Substitutions in a nanobody against ribosomal protein S17

The target is 30S ribosomal protein S17 from the Microgenomates group.

Target sequence: MKIFIGKIISNKMNRAAIVEVSFVKKHPLYHKRMQIKRKIHAQNLIGAKNGDLVKITECRPLSKTISFKIQEVVS

Starting nanobody, numbered sequentially along the chain: QVKLQESGGGLVQPGESLTLSCAVSVRDLEPDVMGWYRQAPGKQREMVASIFIGGFPLYLDSVKGRFTVSRDNTKNTVKLQMNSLKPEDTAIYYCNALIVEDDRVNSYWGQGTQVTVSS

All structures and changes in binding described here are computed predictions, not measurements.

The first step makes I53L in CDR2 of the binder, with the starting design as the baseline. That design cannot be placed reliably on the target, so I53 has no known partners. The predicted change in binding for I53L is essentially none. The variant is just as hard to place, which suggests that rearranging the branches of this hydrophobic side chain supplies no new anchor. The baseline keeps I53.

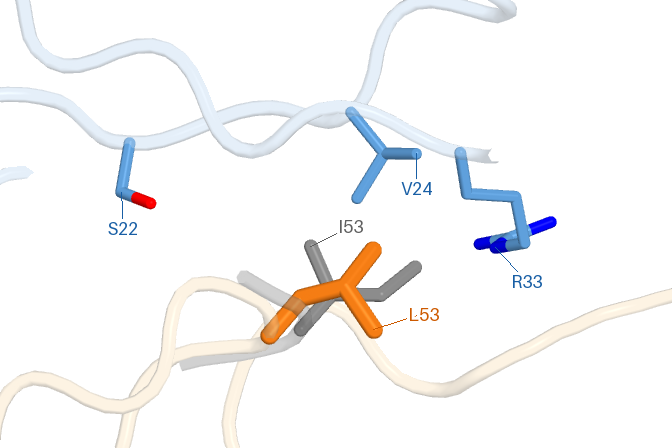
The I53L site with target S22, V24 and R33, showing the old side chain in gray, the new one in orange and target residues in blue. These views use one predicted model apiece and draw its polar contacts as dashes; a bond that most other predictions lack is treated as absent in the text.

Step 2 makes L58Y, also in CDR2. With the baseline's position still unsettled, no contacts can be assigned to L58. After L58Y, the predicted affinity for the target is much higher. The binder now takes up a defined position, in which Y58 rests against target K7 and E20 and forms a hydrogen bond with E20. Tyrosine plausibly suits this charged patch of strand because its ring can lie along the hydrocarbon part of a lysine while its hydroxyl donates a hydrogen bond to a glutamate. Leucine has no such polar group. L58Y is carried forward as the new baseline.

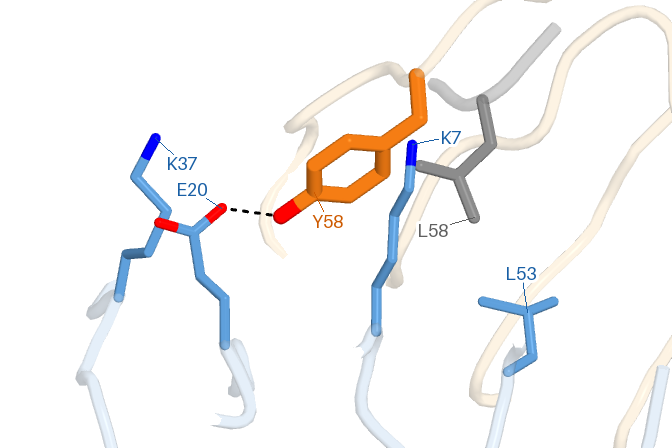
The L58Y site with target K7, E20, K37 and L53.

Step 3 makes G54A in CDR2, where the binder's glycine only grazes target S22, F23, V24 and Q35. Once G54A is made, the modeled interaction with the target is strengthened. A54 sits firmly against S22, F23 and Q35, although the neighboring binder residue I53 loses its close contact with target V24. The added methyl group probably fills a small gap over the target's strands, and alanine may also steady the loop, since it allows fewer backbone conformations than glycine. The baseline becomes G54A/L58Y.

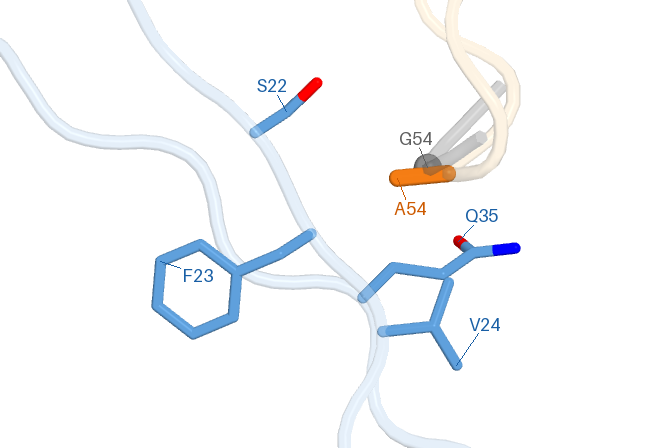
The G54A site with target S22, F23, V24 and Q35.

Step 4 makes F56V, replacing a CDR2 ring that lies across target S22, Q35 and K37. When F56V is introduced into the baseline, predicted binding to the target holds about steady. V56 keeps the contacts with S22 and K37 but no longer reaches Q35. In this setting, a compact nonpolar group seems able to do most of the ring's work, and the Q35 contact appears dispensable. With no clear gain, the baseline retains F56.

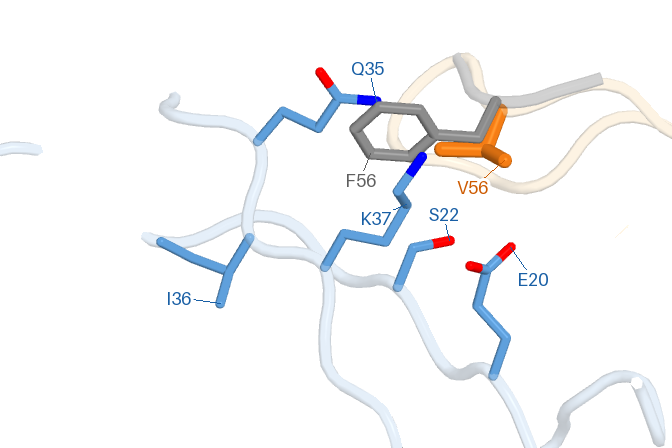
The F56V site with target E20, S22, Q35, I36 and K37.

Step 5 makes I53H at a binder position that now only brushes target V24. What is modeled here appears to enhance binding to the target. H53 is likewise in only light contact with V24, and a salt bridge between binder E30 and target R33 disappears, so the contacts do not explain the gain. A more polar side chain may be more comfortable at the edge of the interface, or it may alter the shape of the loop, but both ideas are conjecture. The substitution is kept, and the baseline becomes I53H/G54A/L58Y.

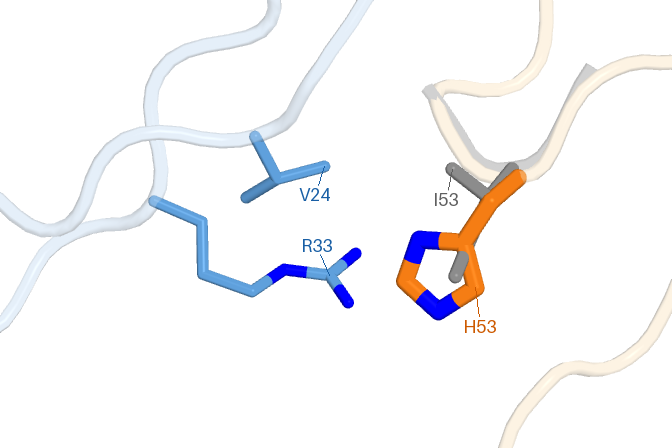
The I53H site with target V24 and R33.

Step 6 makes Y58F, removing the hydroxyl from the binder tyrosine that leans on target K7 and hydrogen bonds to E20. If Y58F were made, binding to the target would probably be severely compromised. F58 still meets K7 and also touches target L53, but the hydrogen bond is gone. Elsewhere, binder V33 loses contact with target I5, and binder M47 with target L53. Because the two side chains differ only by the hydroxyl, the comparison suggests that the bond to E20 matters greatly and helps hold the rest of the interface in register. Y58 stays.

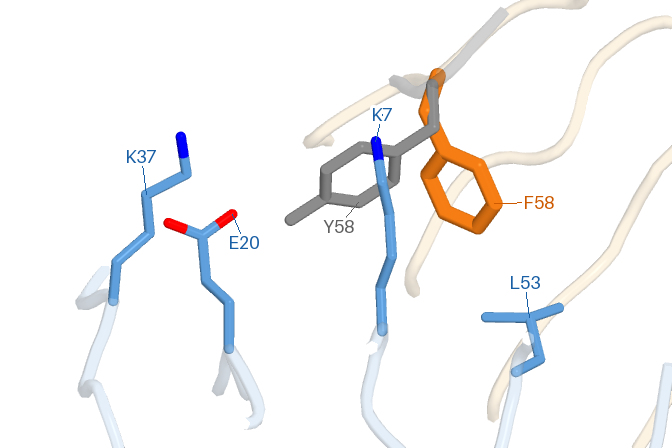
The Y58F site with target K7, E20, K37 and L53.

Step 7 makes Y58V, putting a short branched side chain in place of the tyrosine that engages target K7 and E20. The predicted change in binding for Y58V is a large decrease. No dependable arrangement of the complex emerges. Valine has neither the reach of the ring nor a group that can bond to E20, so it presumably shares the shortcomings of the original leucine. The baseline is unchanged.

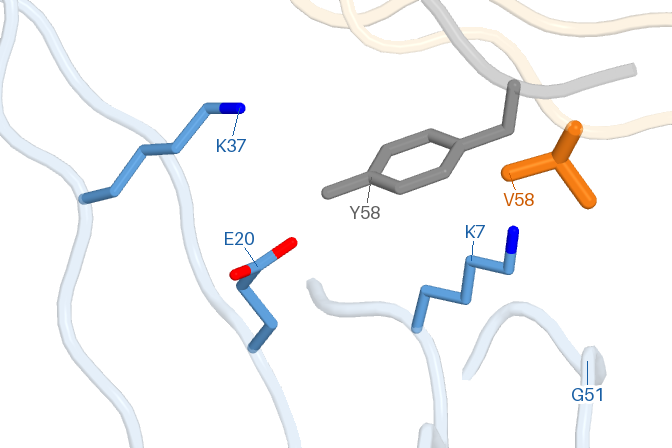
The Y58V site with target K7, E20, K37 and G51.

Step 8 makes P57A in CDR2. Although P57 lies between two binder residues that meet the target, it makes no lasting contact of its own. After P57A, the computed affinity for the target is about the same. A57 also stays clear of the target. The position seems to contribute little directly, and the loop apparently does not need proline's rigid backbone to present F56 and Y58. The baseline keeps P57.

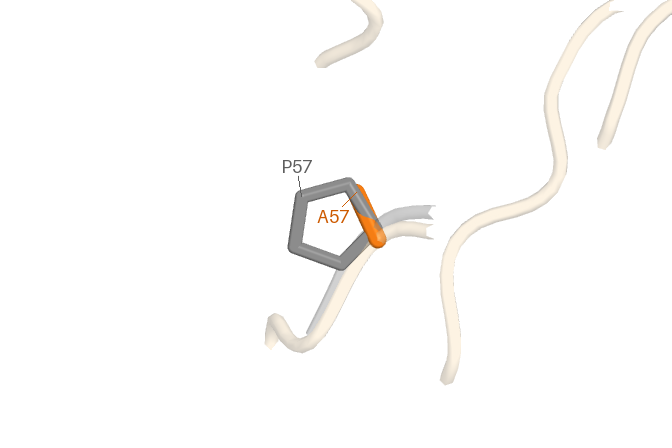
The P57A site, with no target residue near enough to be drawn.

Step 9 makes V33Y in CDR1, where the binder's valine sits against target I5. Once V33Y is made, the predicted interaction with the target is badly undermined. The binder no longer settles into a clear position. Valine against isoleucine is a close fit between small hydrophobic groups, and binder D32, F52, L98, V100 and V105 also gather around I5 in the baseline. A tyrosine probably finds too little room in this cluster. V33 is retained.

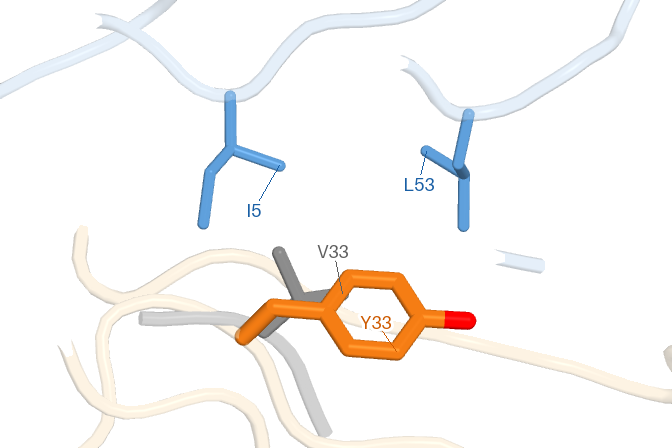
The V33Y site with target I5 and L53.

Step 10 makes F56L, exchanging the binder ring that covers target S22, Q35 and K37 for a branched aliphatic chain. When F56L is introduced into the baseline, modeled binding to the target declines sharply. L56 keeps S22 and K37, loses Q35 and comes up against target E20. Loss of Q35 is an insufficient explanation, since valine gave up that contact at little cost, albeit before H53 was present. One possibility is that leucine, which is longer than valine and not flat like phenylalanine, crowds the glutamate that binder Y58 relies on. The baseline keeps F56.

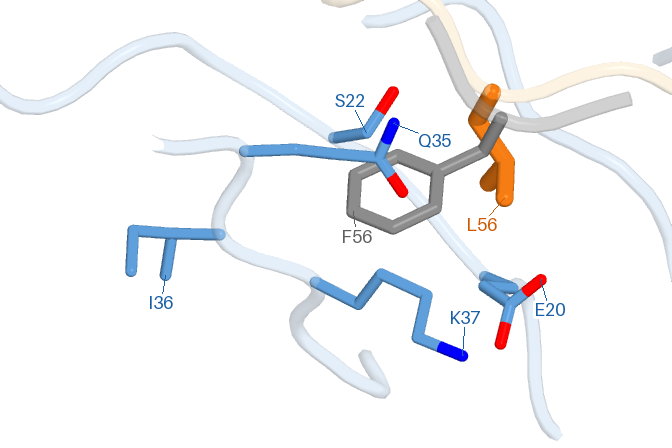
The F56L site with target E20, S22, Q35, I36 and K37.

Step 11 makes F56K, placing a positive charge where the binder's ring meets target S22, Q35 and K37. In the model, this substitution appears to impair binding to the target greatly. The complex has no well-defined geometry, so contacts for K56 cannot be read. A lysine here could be repelled by target K37, and its flexible chain may be a poor substitute for a compact nonpolar surface. Taken together, the variants at this position suggest that shape matters as well as hydrophobicity. F56 again remains.

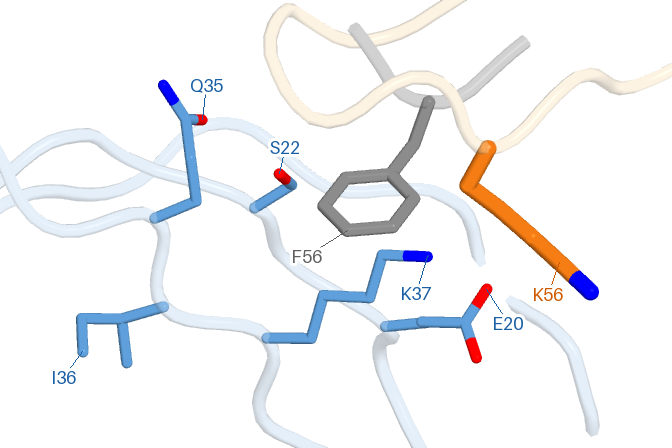
The F56K site with target E20, S22, Q35, I36 and K37.

Step 12 makes A54G, restoring the starting residue in a binder that now carries H53. In this baseline, A54 nestles against target S22 and F23. If A54G were made, binding to the target would probably be much weaker. G54 gives up those contacts and forms a backbone hydrogen bond to target Q35, while binder H53 moves onto target V24. Farther away, binder Y37, M47 and L98 lose their respective contacts with target S75, L53 and V74. The methyl group thus seems to influence how the whole binder is seated, and the new local contacts do not make up for its removal. A54 is kept.

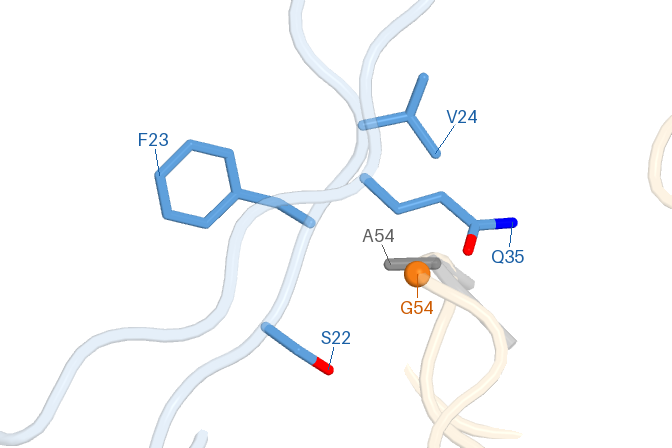
The A54G site with target S22, F23, V24 and Q35.

Step 13 makes F52L in CDR2, where the binder's phenylalanine spans target I5, G6 and L53. After F52L, the expected affinity for the target is far lower. The variant cannot be positioned with any certainty. Because glycine has no side chain, G6 probably leaves a flat stretch of exposed strand between hydrophobic neighbors, a surface well suited to an aromatic ring. Leucine is nonpolar too, but is likely too small and the wrong shape to cover it. The baseline retains F52.

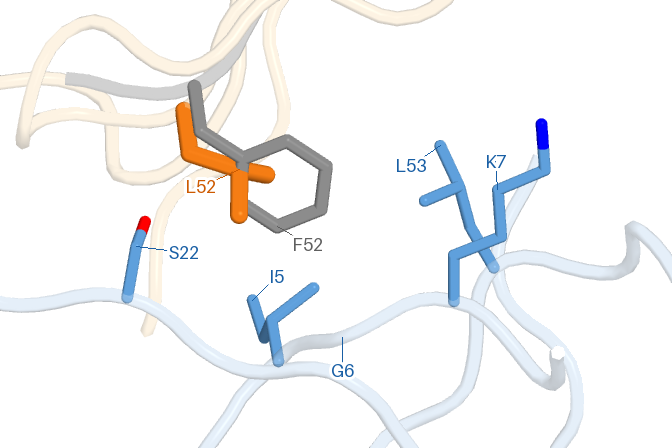
The F52L site with target I5, G6, K7, S22 and L53.

Step 14 makes F52W, enlarging the binder ring that lies over target I5, G6 and L53. Once F52W is made, the computed interaction with the target is greatly weakened. Again no reliable placement is found. Aromatic character is evidently not enough, and the larger indole may be unable to fit without pushing the two proteins apart. With both a smaller and a larger replacement faring poorly, the site appears closely matched to phenylalanine, which stays.

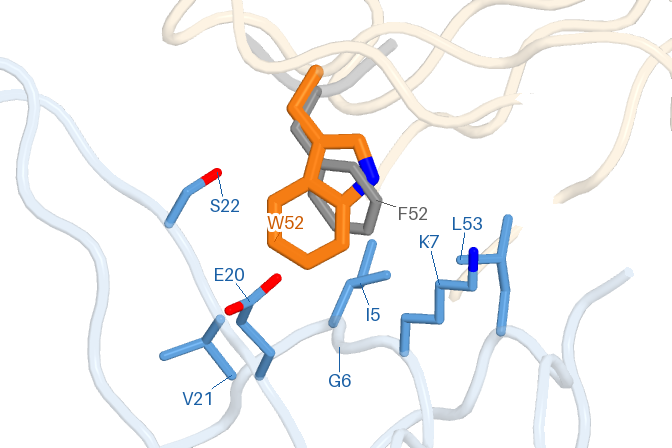
The F52W site with target I5, G6, K7, E20, V21, S22 and L53.

Step 15 makes A54Q, substituting a longer, polar side chain for the binder methyl that touches target S22 and F23. When A54Q is introduced into the baseline, predicted binding to the target falls steeply. The binder loses its defined position. Glutamine probably overfills the space against the strand, and its amide may be buried without a suitable partner. Read alongside the glycine result, this suggests a gap with room for about one methyl group. The baseline keeps A54.

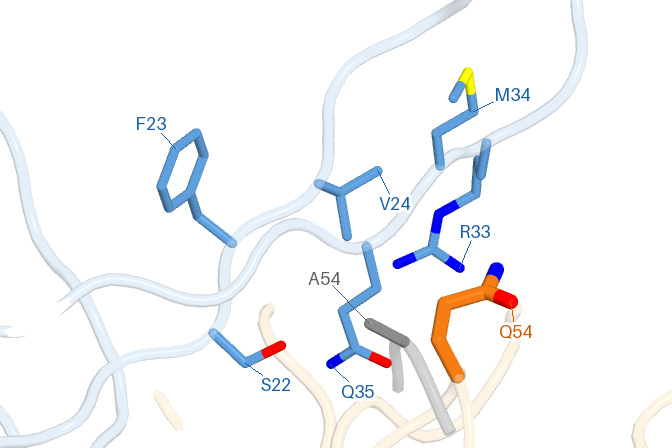
The A54Q site with target S22, F23, V24, R33, M34 and Q35.

Step 16 makes Y58P at the binder position that contacts target K7 and hydrogen bonds to E20. What is modeled in this case appears to impair binding to the target severely. The way the two proteins meet is left unresolved. Proline lacks both the aromatic ring and the hydroxyl, and next to binder P57 it may also distort the backbone. As with leucine, phenylalanine and valine, the side chain has no means of bonding to E20. Y58 remains.

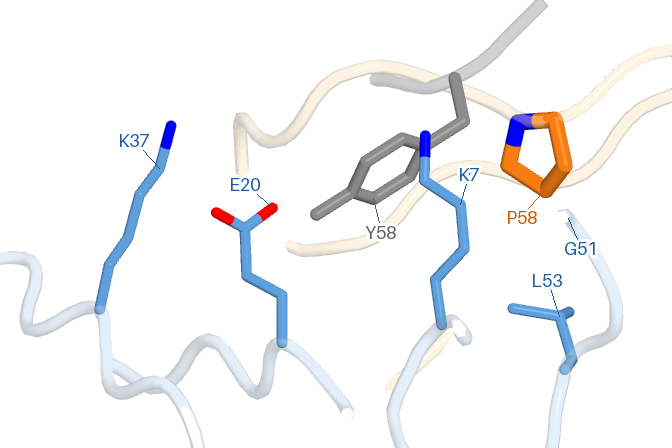
The Y58P site with target K7, E20, K37, G51 and L53.

The best design overall is I53H/G54A/L58Y, reached in step 5. It is predicted to bind far better than the starting nanobody, and its interface is modeled with confidence.

Final sequence: QVKLQESGGGLVQPGESLTLSCAVSVRDLEPDVMGWYRQAPGKQREMVASIFHAGFPYYLDSVKGRFTVSRDNTKNTVKLQMNSLKPEDTAIYYCNALIVEDDRVNSYWGQGTQVTVSS

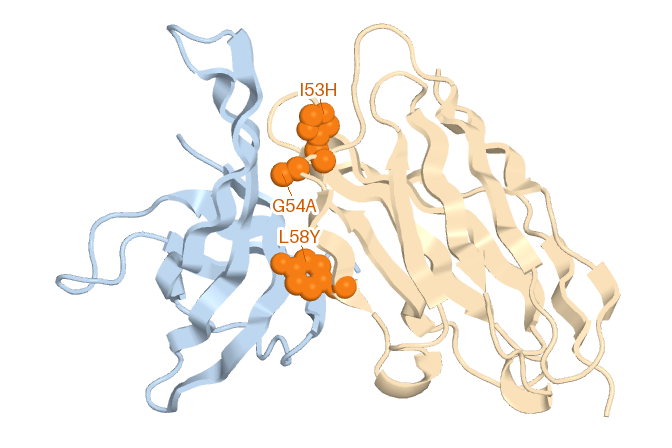
The whole final complex, with the target in pale blue, the binder in pale orange and the side chains that differ from the start as orange spheres.

The predictions favor a binder that covers the target's strand surface with closely fitted side chains and anchors itself with a hydrogen bond to E20. CDR2 carries much of this interface. Binder position 58 calls for tyrosine, with its ring on target K7 and its hydroxyl available to E20. Position 52 calls for phenylalanine over target I5, G6 and L53, and position 54 for alanine against target S22 and F23. At position 56, beside target S22 and K37, phenylalanine serves well and valine was comparable in an earlier baseline. Histidine is favored over isoleucine at position 53 for reasons that remain unclear, and position 57 accepts either proline or alanine.

Outside CDR2, the models favor keeping the small hydrophobic V33 against target I5, which binder D32 also touches. In CDR3, L98, V100 and V105 complete the cluster around I5, with V100 reaching target I3, L98 reaching V74, and V105 reaching K55 and V74. Binder D103 forms a backbone hydrogen bond with target K55, and framework residues Y37 and M47 meet target S75 and L53, respectively. Apart from V33, these residues were not varied, so their preferences are untested.

The predictions argue against losing the tyrosine hydroxyl at binder position 58, adding bulk at 33, 52 or 54, shrinking the side chains at 52 or 54, and placing leucine or lysine at 56. On this surface, even a chemically conservative substitution can carry a large predicted cost.